# Changing a minibinder against a HEAT repeat protein

The target is a HEAT repeat domain-containing protein from an Armatimonadota bacterium.

Target sequence, possibly a single domain: MSRQYIEGSGLSLERLTEGVPEDGRYYLLQDSKVVGVFDSQEEAQAAYHQLCLSYWNKMLVSEDPHARVKAARGLLRRNRTHRVALETLAAHGDPKERSYAAESLKRLDRQPPAAG

Starting binder sequence: MSERDIRIHVYVLRILVKRENGGISKTEIDVLDRFRDLLRAGASKAQVEELVKGLSEKTREMIINAYEFLVAYAAKQ

This is the structural model for those sequences.
């Protein structure tokens, strides 16, 4: 498995196999620290996903609109109806993103908020 | 704390120190060997803090965080 990471986040998920051939475990890293060790790829992916969501949600309230746009893109890849992410793209995205986000928000406003 | 977990986590820590610092010095290698011995002996955080006192702040933080992670990880097993 290749290294998975979000550039600039300090987050990565990788198999560290150097020096211990029988260790097939997955290492979740944050800022050069091990924060999780998993035998199962499925457990590792789930934990990594939760840290990615936490990171993007934090960056979505950054003072830097460029950082907010990057976070919105990451959030929308996993939740296409994320309202704050759509609002962010509508305000600061490129022309195609602004148009897409505006249309998506209009559809959300016509629907009950049960989808989350 | 199992000998396997100590051995593997110290190996992983060495990889991370080397990656973060762009290499690893003989002094750092010696400290990591002593860190492994302290873990085997059930040493306290204070003993580890004394061991790493002469290293850069970044490397000290990495070793202390690894100690805390490993103690917590072993407690869950």
């Amino acid at each position: 498995m290749s290294r998975q990471y979000i550039e600039g986040s300090g987050l990565s998920l990788e198999r560290l196999t150097e020096g211990v051939p029988e260790d097939g475990r997955y290492y979740l890293l944050q800022d050069s620290k091990v924060v999780g060790v998993f035998d199962s790829q499925e457990e590792a992916q789930a934990a990594y996903h939760q840290l990615c969501l936490s990171y993007w949600n934090k960056m979505l309230v950054s003072e830097d609109p460029h950082a907010r746009v990057k976070a919105a893109r990451g959030l929308l890849r996993r939740n296409r109806t994320h309202r704050v992410a759509l609002e962010t793209l509508a305000a600061h995205g490129d022309p195609k993103e602004r148009s897409y986000a505006a249309e998506s928000l209009k559809r959300l406003d016509r629907q009950p908020p049960a989808a989350g | 704390m199992s000998e396997r977990d100590i051995r593997i986590h110290v190996y992983v820590l060495r990889i991370l120190v080397k990656r973060e610092n762009g290499g690893i010095s003989k002094t750092e290698i010696d400290v990591l060997d002593r860190f492994r011995d302290l873990l085997r002996a059930g040493a306290s955080k204070a003993q580890v803090e004394e061991l790493v006192k002469g290293l850069s702040e970044k490397t000290r933080e990495m070793i202390i965080n690894a100690y805390e992670f490993l103690v917590a990880y072993a407690a869950k097993q």

All structures and outcomes here are computed predictions, and none has been tested by experiment.

## Ile12, Arg18 and Trp73

What happens when the binder has isoleucine in place of Val12, arginine in place of Lys18 and tryptophan in place of Tyr73?

Result: Computed binding is about the same, so the starting design remains the parent sequence. On helix 1, Ile12 keeps valine's contacts with target Leu16 and Tyr27 and adds Val34, while position 18 has no lasting contact either way. On helix 4, Trp73 trades a hydrogen bond to target Arg25 for packing against Val37.

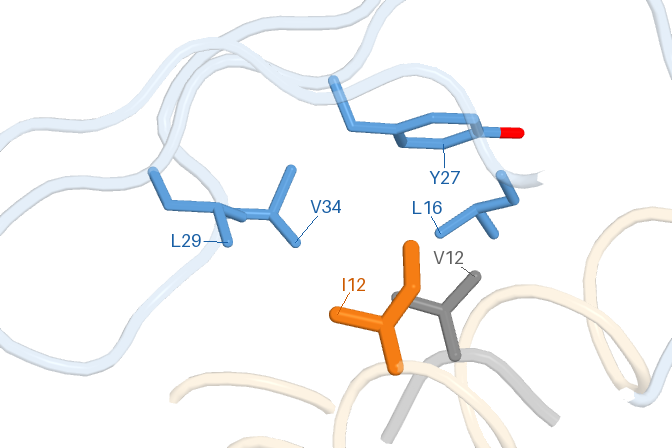
Isoleucine (orange) in place of Val12 (gray), with target Leu16, Tyr27, Leu29 and Val34 (blue). The close-ups each come from a single predicted structure, whose polar contacts are dashed; the text counts only contacts that most of the models share.

## Leu8 and Ile59

How does the binder fare with leucine in place of Ile8 and isoleucine in place of Thr59?

Result: Computed binding goes up, and this mutant becomes the parent sequence. On helix 1, Ile8 lies against target Asp23, whereas Leu8 reaches Thr17, Arg25 and Tyr27, plausibly better company for a nonpolar side chain. Position 59, on helix 4, has no stable target contact, though a contribution cannot be excluded.

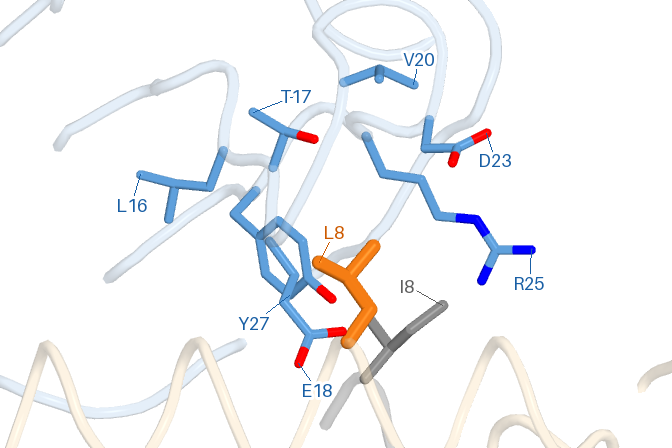
Leucine in place of Ile8, with target Thr17, Asp23, Arg25 and Tyr27.

## Phe8 and Met69

What about phenylalanine in place of Leu8 and methionine in place of Phe69?

Result: The pair is computed to be strongly unfavorable, with no reliable binding arrangement. In the parent sequence, Phe69 on helix 4 covers the target strand from Val34 to Val37. Methionine may cover it less well, or a ring may crowd position 8.

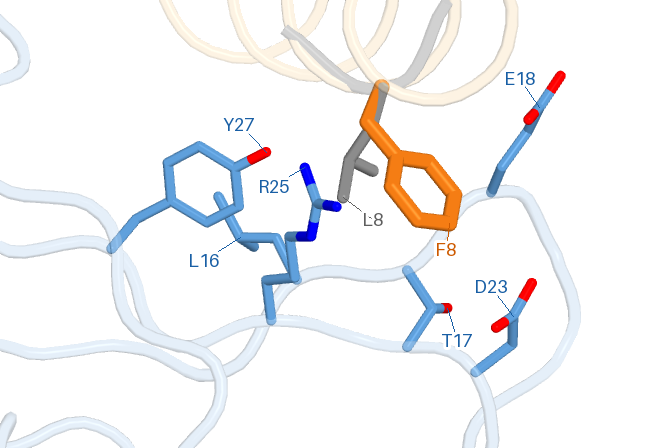
Phenylalanine in place of Leu8, with target Thr17, Arg25 and Tyr27.

## Glu16, Ser19 and Trp73

What follows from glutamate in place of Leu16, serine in place of Arg19 and tryptophan in place of Tyr73?

Result: Computed binding goes down sharply, and the binder's placement is uncertain. On the parent's helix 1, Leu16 touches target Leu29 and Arg19 forms a salt bridge with target Glu14. Putting a charge into the first contact and removing one from the second could both hurt. Tyr73 only grazes the target in this parent.

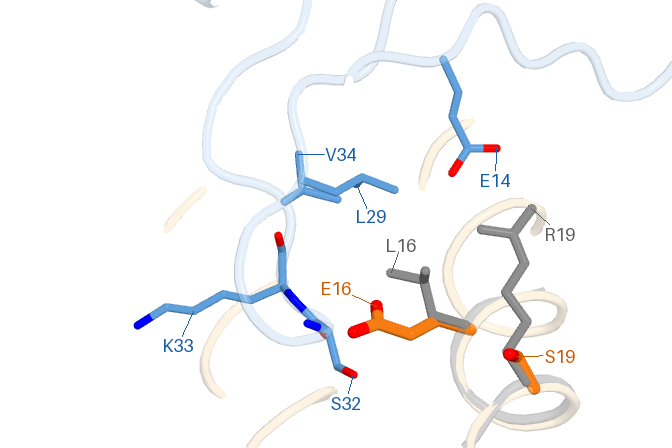
Glutamate in place of Leu16 and serine in place of Arg19, overlaid on the parent's pose, with target Glu14 and Leu29.

## Phe12 and His58

What do phenylalanine in place of Val12 and histidine in place of Lys58 do?

Result: This mutant is computed to be highly unfavorable and yields no trustworthy complex. Phenylalanine may be too bulky for valine's spot against target Leu16 and Tyr27. Lys58, on helix 4, only brushes target Asp31 and Ser32, so its replacement seems the less likely cause.

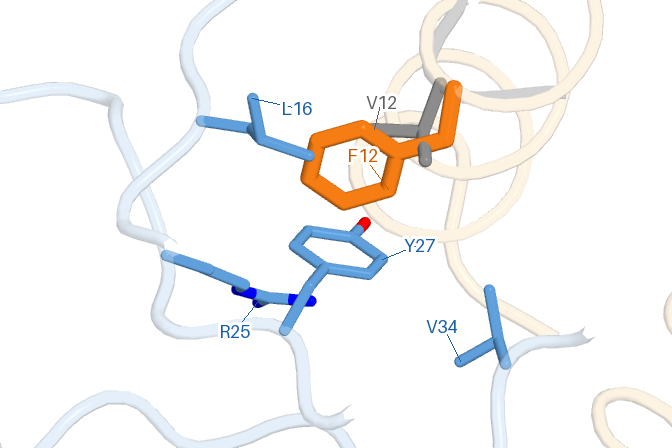
Phenylalanine in place of Val12, overlaid on the parent's pose, with target Leu16 and Tyr27.

## Gln8 and His65

What is the effect of glutamine in place of Leu8 and histidine in place of Asn65?

Result: The pair is computed to be favorable, and both changes are carried forward. Where leucine only packs, Gln8 hydrogen-bonds to target Asp23 and Arg25. On helix 4, His65 retains asparagine's contact with target Lys33 and adds a hydrogen bond to the Val34 backbone. Binder Glu61 also gains a salt bridge to target Lys33, so several new polar contacts may share the credit.

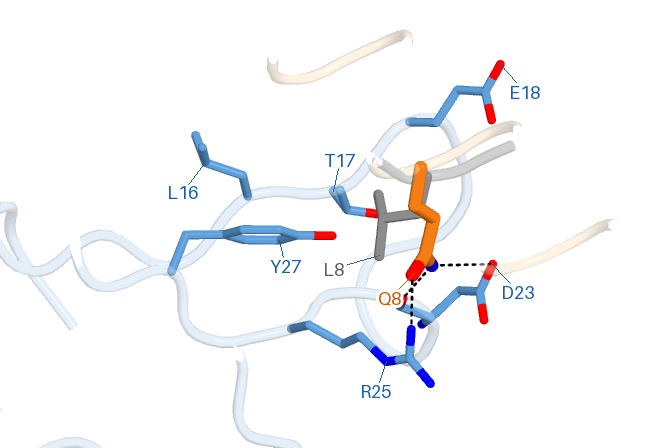
Glutamine in place of Leu8, with target Asp23, Arg25 and Tyr27.

## Ile19 and Leu69

How do isoleucine in place of Arg19 and leucine in place of Phe69 compare?

Result: Computed binding goes down steeply, leaving no dependable structure to inspect. Isoleucine cannot reproduce arginine's salt bridge to target Glu14, and leucine offers less surface to the target strand around Val35. Either loss could contribute.

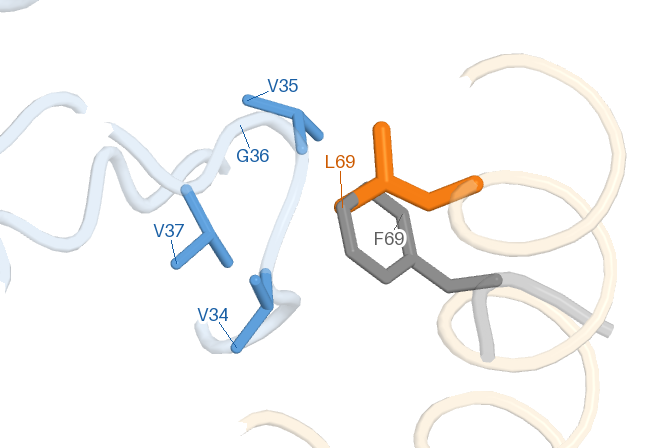
Leucine in place of Phe69, with target Val34 through Val37.

## Tyr4 and Tyr69

What comes of tyrosine in place of both Arg4 and Phe69?

Result: Computed binding goes down. Tyr69 preserves the ring's packing and adds a hydrogen bond to the backbone of target Val37. Early in helix 1, Tyr4 hydrogen-bonds to target Asp23 but gives up arginine's salt bridge to it. Binder Arg7, Gln8 and Tyr11 each lose a polar contact too, which may explain the decline.

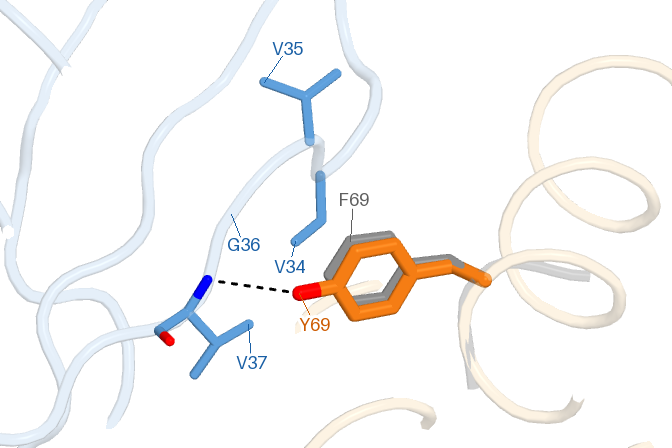
Tyrosine in place of Phe69, with target Val34 through Val37.

## Asp61 and Met69

What if the binder has aspartate in place of Glu61 and methionine in place of Phe69?

Result: These changes are computed to be unfavorable. Asp61, on helix 4, keeps both the packing and the salt bridge with target Lys33. Met69 touches only Val35 of the target strand that phenylalanine spans, making it the likelier cause.

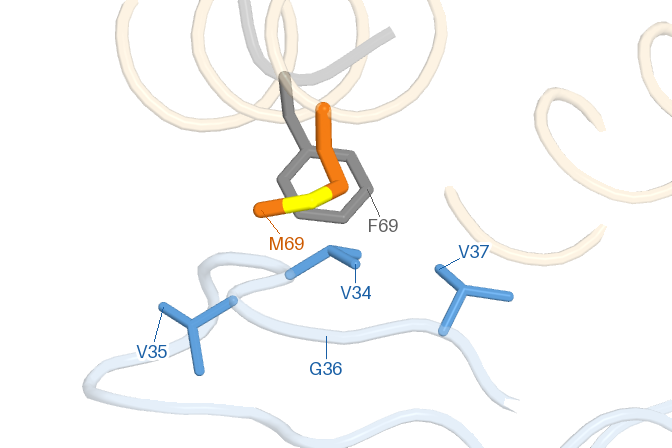
Methionine in place of Phe69, with target Val34 through Val37.

## Ser8, Asp61 and Val63

Where do serine in place of Gln8, aspartate in place of Glu61 and valine in place of Ile63 lead?

Result: Computed binding goes up, making this the new parent sequence. Ser8 keeps a hydrogen bond to target Asp23 but lets go of Arg25. Asp61 retains the salt bridge to target Lys33, and position 63 stays off the interface. Binder Arg7 switches its salt bridge from target Glu18 to Glu22 and settles against Val20. The smaller serine may allow this rearrangement, but its effect is not isolated.

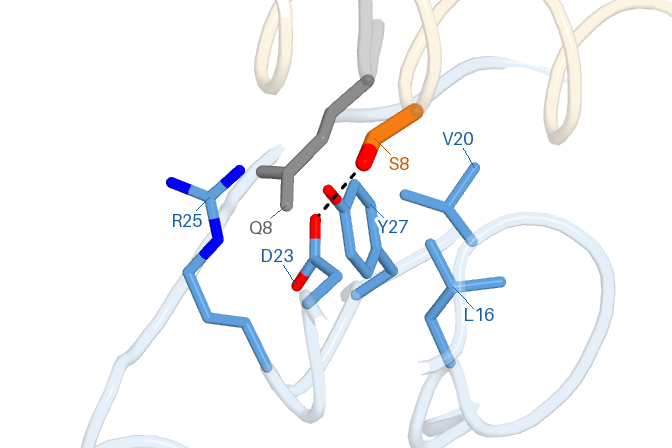
Serine in place of Gln8, with target Val20, Asp23 and Arg25.

## Gln4, Ser20 and Tyr69

What happens with glutamine in place of Arg4, serine in place of Glu20 and tyrosine in place of Phe69?

Result: Computed binding holds roughly level, and the parent sequence stays. Gln4 removes a positive charge near target Arg25 and hydrogen-bonds to the Glu22 backbone, while Tyr69 again bonds to the backbone of target Val37. Ser20 loses glutamate's hydrogen bond to target Ser32, perhaps offsetting those gains.

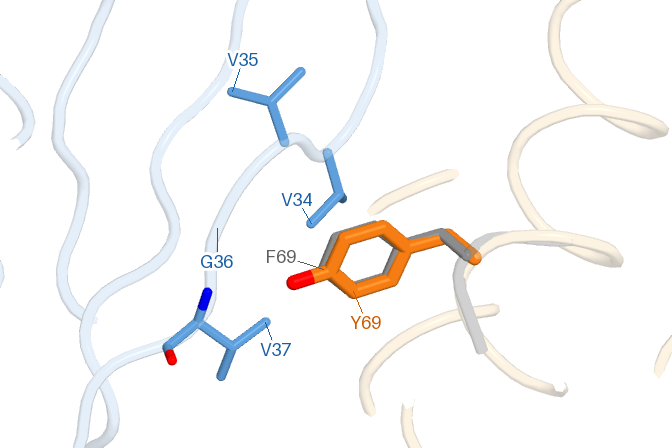
Tyrosine in place of Phe69, beside target Val34 through Val37.

## Tyr12 and Leu69

How does the design respond to tyrosine in place of Val12 and leucine in place of Phe69?

Result: The combination is computed to be very unfavorable. Tyr12 still meets target Leu16 and Tyr27 and adds a hydrogen bond to Glu14. Leu69 reaches only target Val34, and binder Tyr73 loses its bond to target Arg25. A large ring at position 12 may disturb how the helices sit, despite its extra contacts.

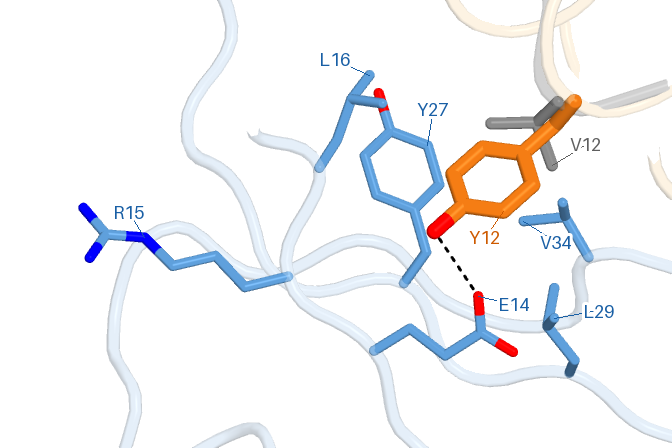
Tyrosine in place of Val12, with target Glu14, Leu16 and Tyr27.

## Trp4, Pro16 and Glu69

What about tryptophan in place of Arg4, proline in place of Leu16 and glutamate in place of Phe69?

Result: Computed binding goes far down, and no clear pose emerges. Proline may distort helix 1 where leucine meets target Leu29, Ser32 and Lys33, and glutamate brings a charge to the target's valine-rich strand. The role of Trp4, replacing an arginine near target Arg25, is unclear.

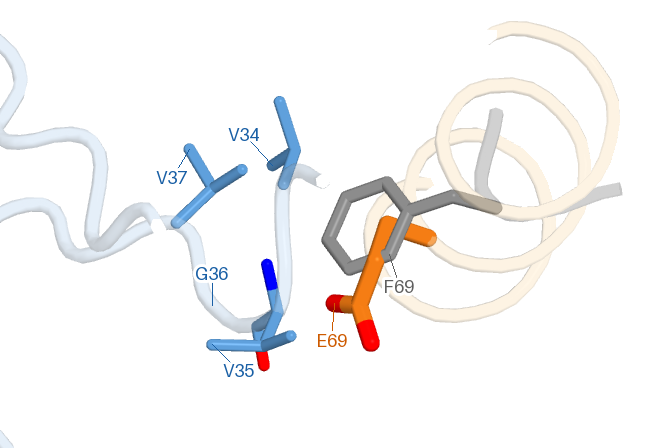
Glutamate in place of Phe69, with target Val34 through Val37.

## Ser5, Ala7 and Val19

What do serine in place of Asp5, alanine in place of Arg7 and valine in place of Arg19 bring?

Result: Together they are computed to be strongly unfavorable, and the binder shifts position. Helix 1 loses its salt bridges to target Arg25, Glu22 and Glu14, respectively, although Ser5 still hydrogen-bonds to that arginine. These charge pairs probably help align the helix.

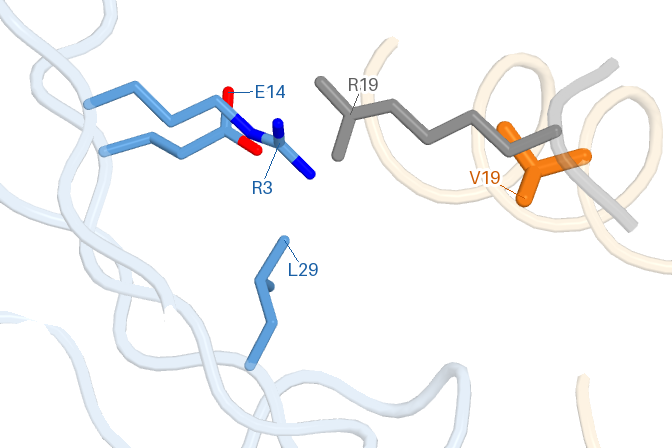
Valine in place of Arg19, with target Arg3, Glu14 and Leu29.

## Gln58, Asp65 and Leu73

How do glutamine in place of Lys58, aspartate in place of His65 and leucine in place of Tyr73 fare?

Result: Computed binding hardly moves, so the parent sequence is retained. Asp65 stays against target Lys33 without histidine's bond to the Val34 backbone, and neither Gln58 nor Leu73 holds a target contact. New contacts, such as binder His9 against target Val34, may compensate.

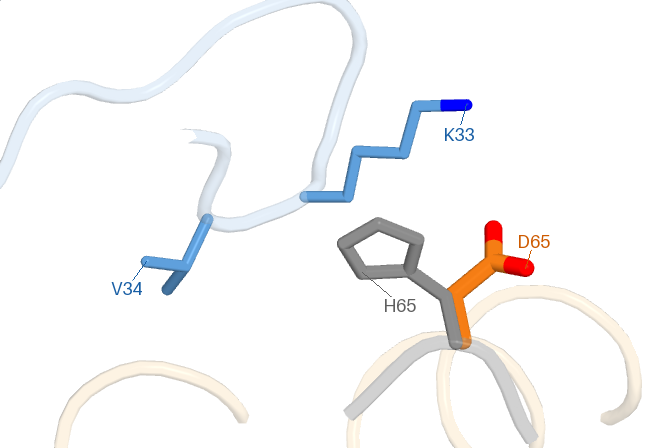
Aspartate in place of His65, with target Lys33 and Val34.

## Phe7, Gln11 and Ile73

What follows from phenylalanine in place of Arg7, glutamine in place of Tyr11 and isoleucine in place of Tyr73?

Result: This mutant is computed to be unfavorable. Phe7 touches target Val20 but cannot form the salt bridge to Glu22. Gln11 also meets target Val20, giving up tyrosine's broader packing on Leu16, Glu18 and Gly19, while Ile73 loses touch with the target. A looser hold on the target's loop may be responsible.

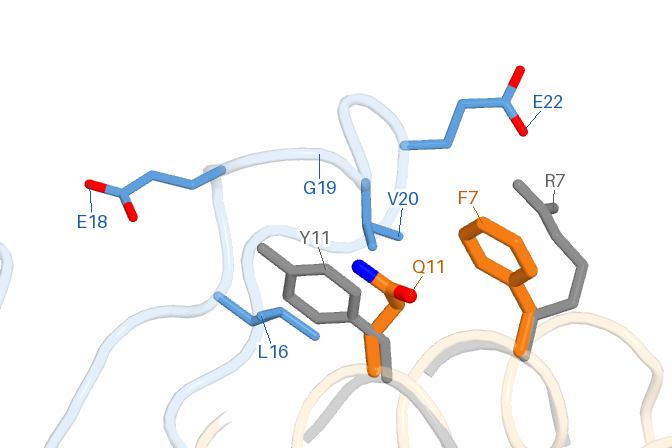
Phenylalanine in place of Arg7 and glutamine in place of Tyr11, with target Leu16, Glu18, Val20 and Glu22.

## Leu69 and Phe73

What is the effect of leucine in place of Phe69 and phenylalanine in place of Tyr73?

Result: The pair is computed to be roughly neutral and is not carried forward. Leu69 contacts only target Val34, and Phe73 stays against target Val37 without the hydrogen bond to Arg25. The contacts do not explain this tolerance, but it suggests that the earlier Leu69 mutants suffer largely from their changes at positions 19 and 12.

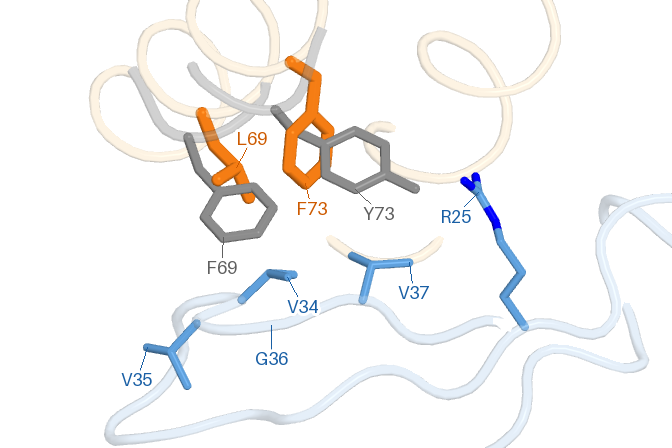
Leucine in place of Phe69 and phenylalanine in place of Tyr73, with target Arg25 and Val34 through Val37.

## Leu4, Met7 and Val69

What comes of leucine in place of Arg4, methionine in place of Arg7 and valine in place of Phe69?

Result: Computed binding goes down a long way. Leu4 rests against target Asp23, Met7 loses arginine's contacts with target Val20 and Glu22, and Val69 meets the strand's valines but misses target Gly36. The lost salt bridge and valine's modest size and poor helix-forming tendency are plausible causes.

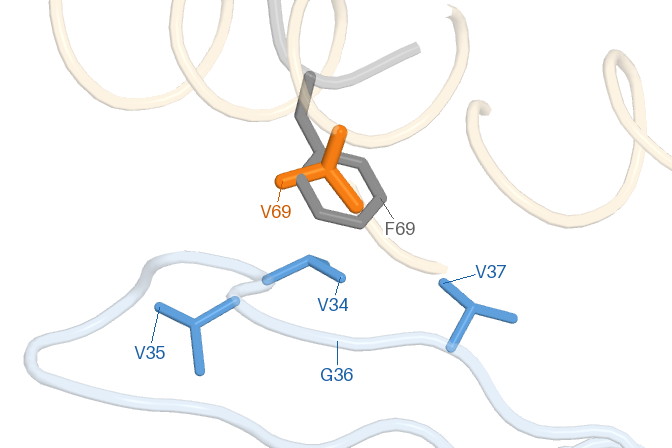
Valine in place of Phe69, with target Val34 through Val37.

## The design with Ser8, Ile59, Asp61, Val63 and His65

The best design overall has serine in place of Ile8, isoleucine in place of Thr59, aspartate in place of Glu61, valine in place of Ile63 and histidine in place of Asn65. It is computed to be far more favorable than the start, and its interface is predicted with confidence.

Final binder sequence: MSERDIRSHVYVLRILVKRENGGISKTEIDVLDRFRDLLRAGASKAQVEELVKGLSEKIRDMVIHAYEFLVAYAAKQ

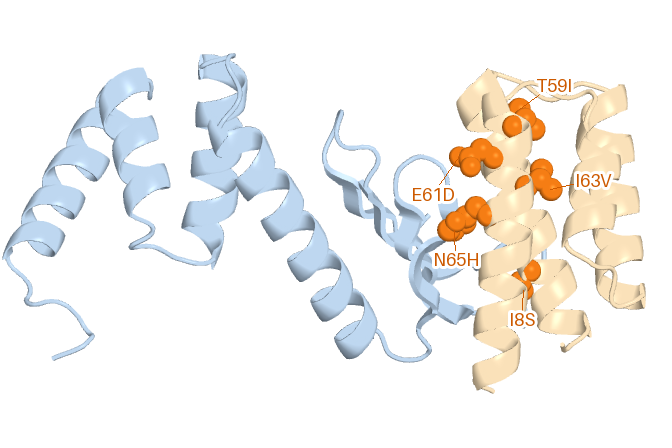
The final complex, with the target in pale blue, the binder in pale orange and the changed side chains as orange spheres.

## What this target wants

On helix 1, the predictions favor a compact nonpolar center: valine or isoleucine at position 12 against target Leu16 and Tyr27, and leucine at 16 near target Leu29. Binder Tyr11 extends this packing toward the target's loop. Around that center they favor polar partners, with binder Asp5, Arg7 and Arg19 pairing with target Arg25, Glu22 and Glu14, and serine or glutamine at 8 hydrogen-bonding to target Asp23.

On helix 4, they favor an acidic residue at 61 for target Lys33 and phenylalanine or tyrosine at 69 across target Val34 to Val37, although leucine is tolerated there alongside Phe73. Binder His65 and Tyr73 supply hydrogen bonds but appear replaceable.

The predictions argue against aromatic rings at 8 or 12, glutamate or proline at 16, losing the arginines at 7 or 19, and methionine, valine or glutamate at 69. Each warning is an inference from mutants carrying more than one change.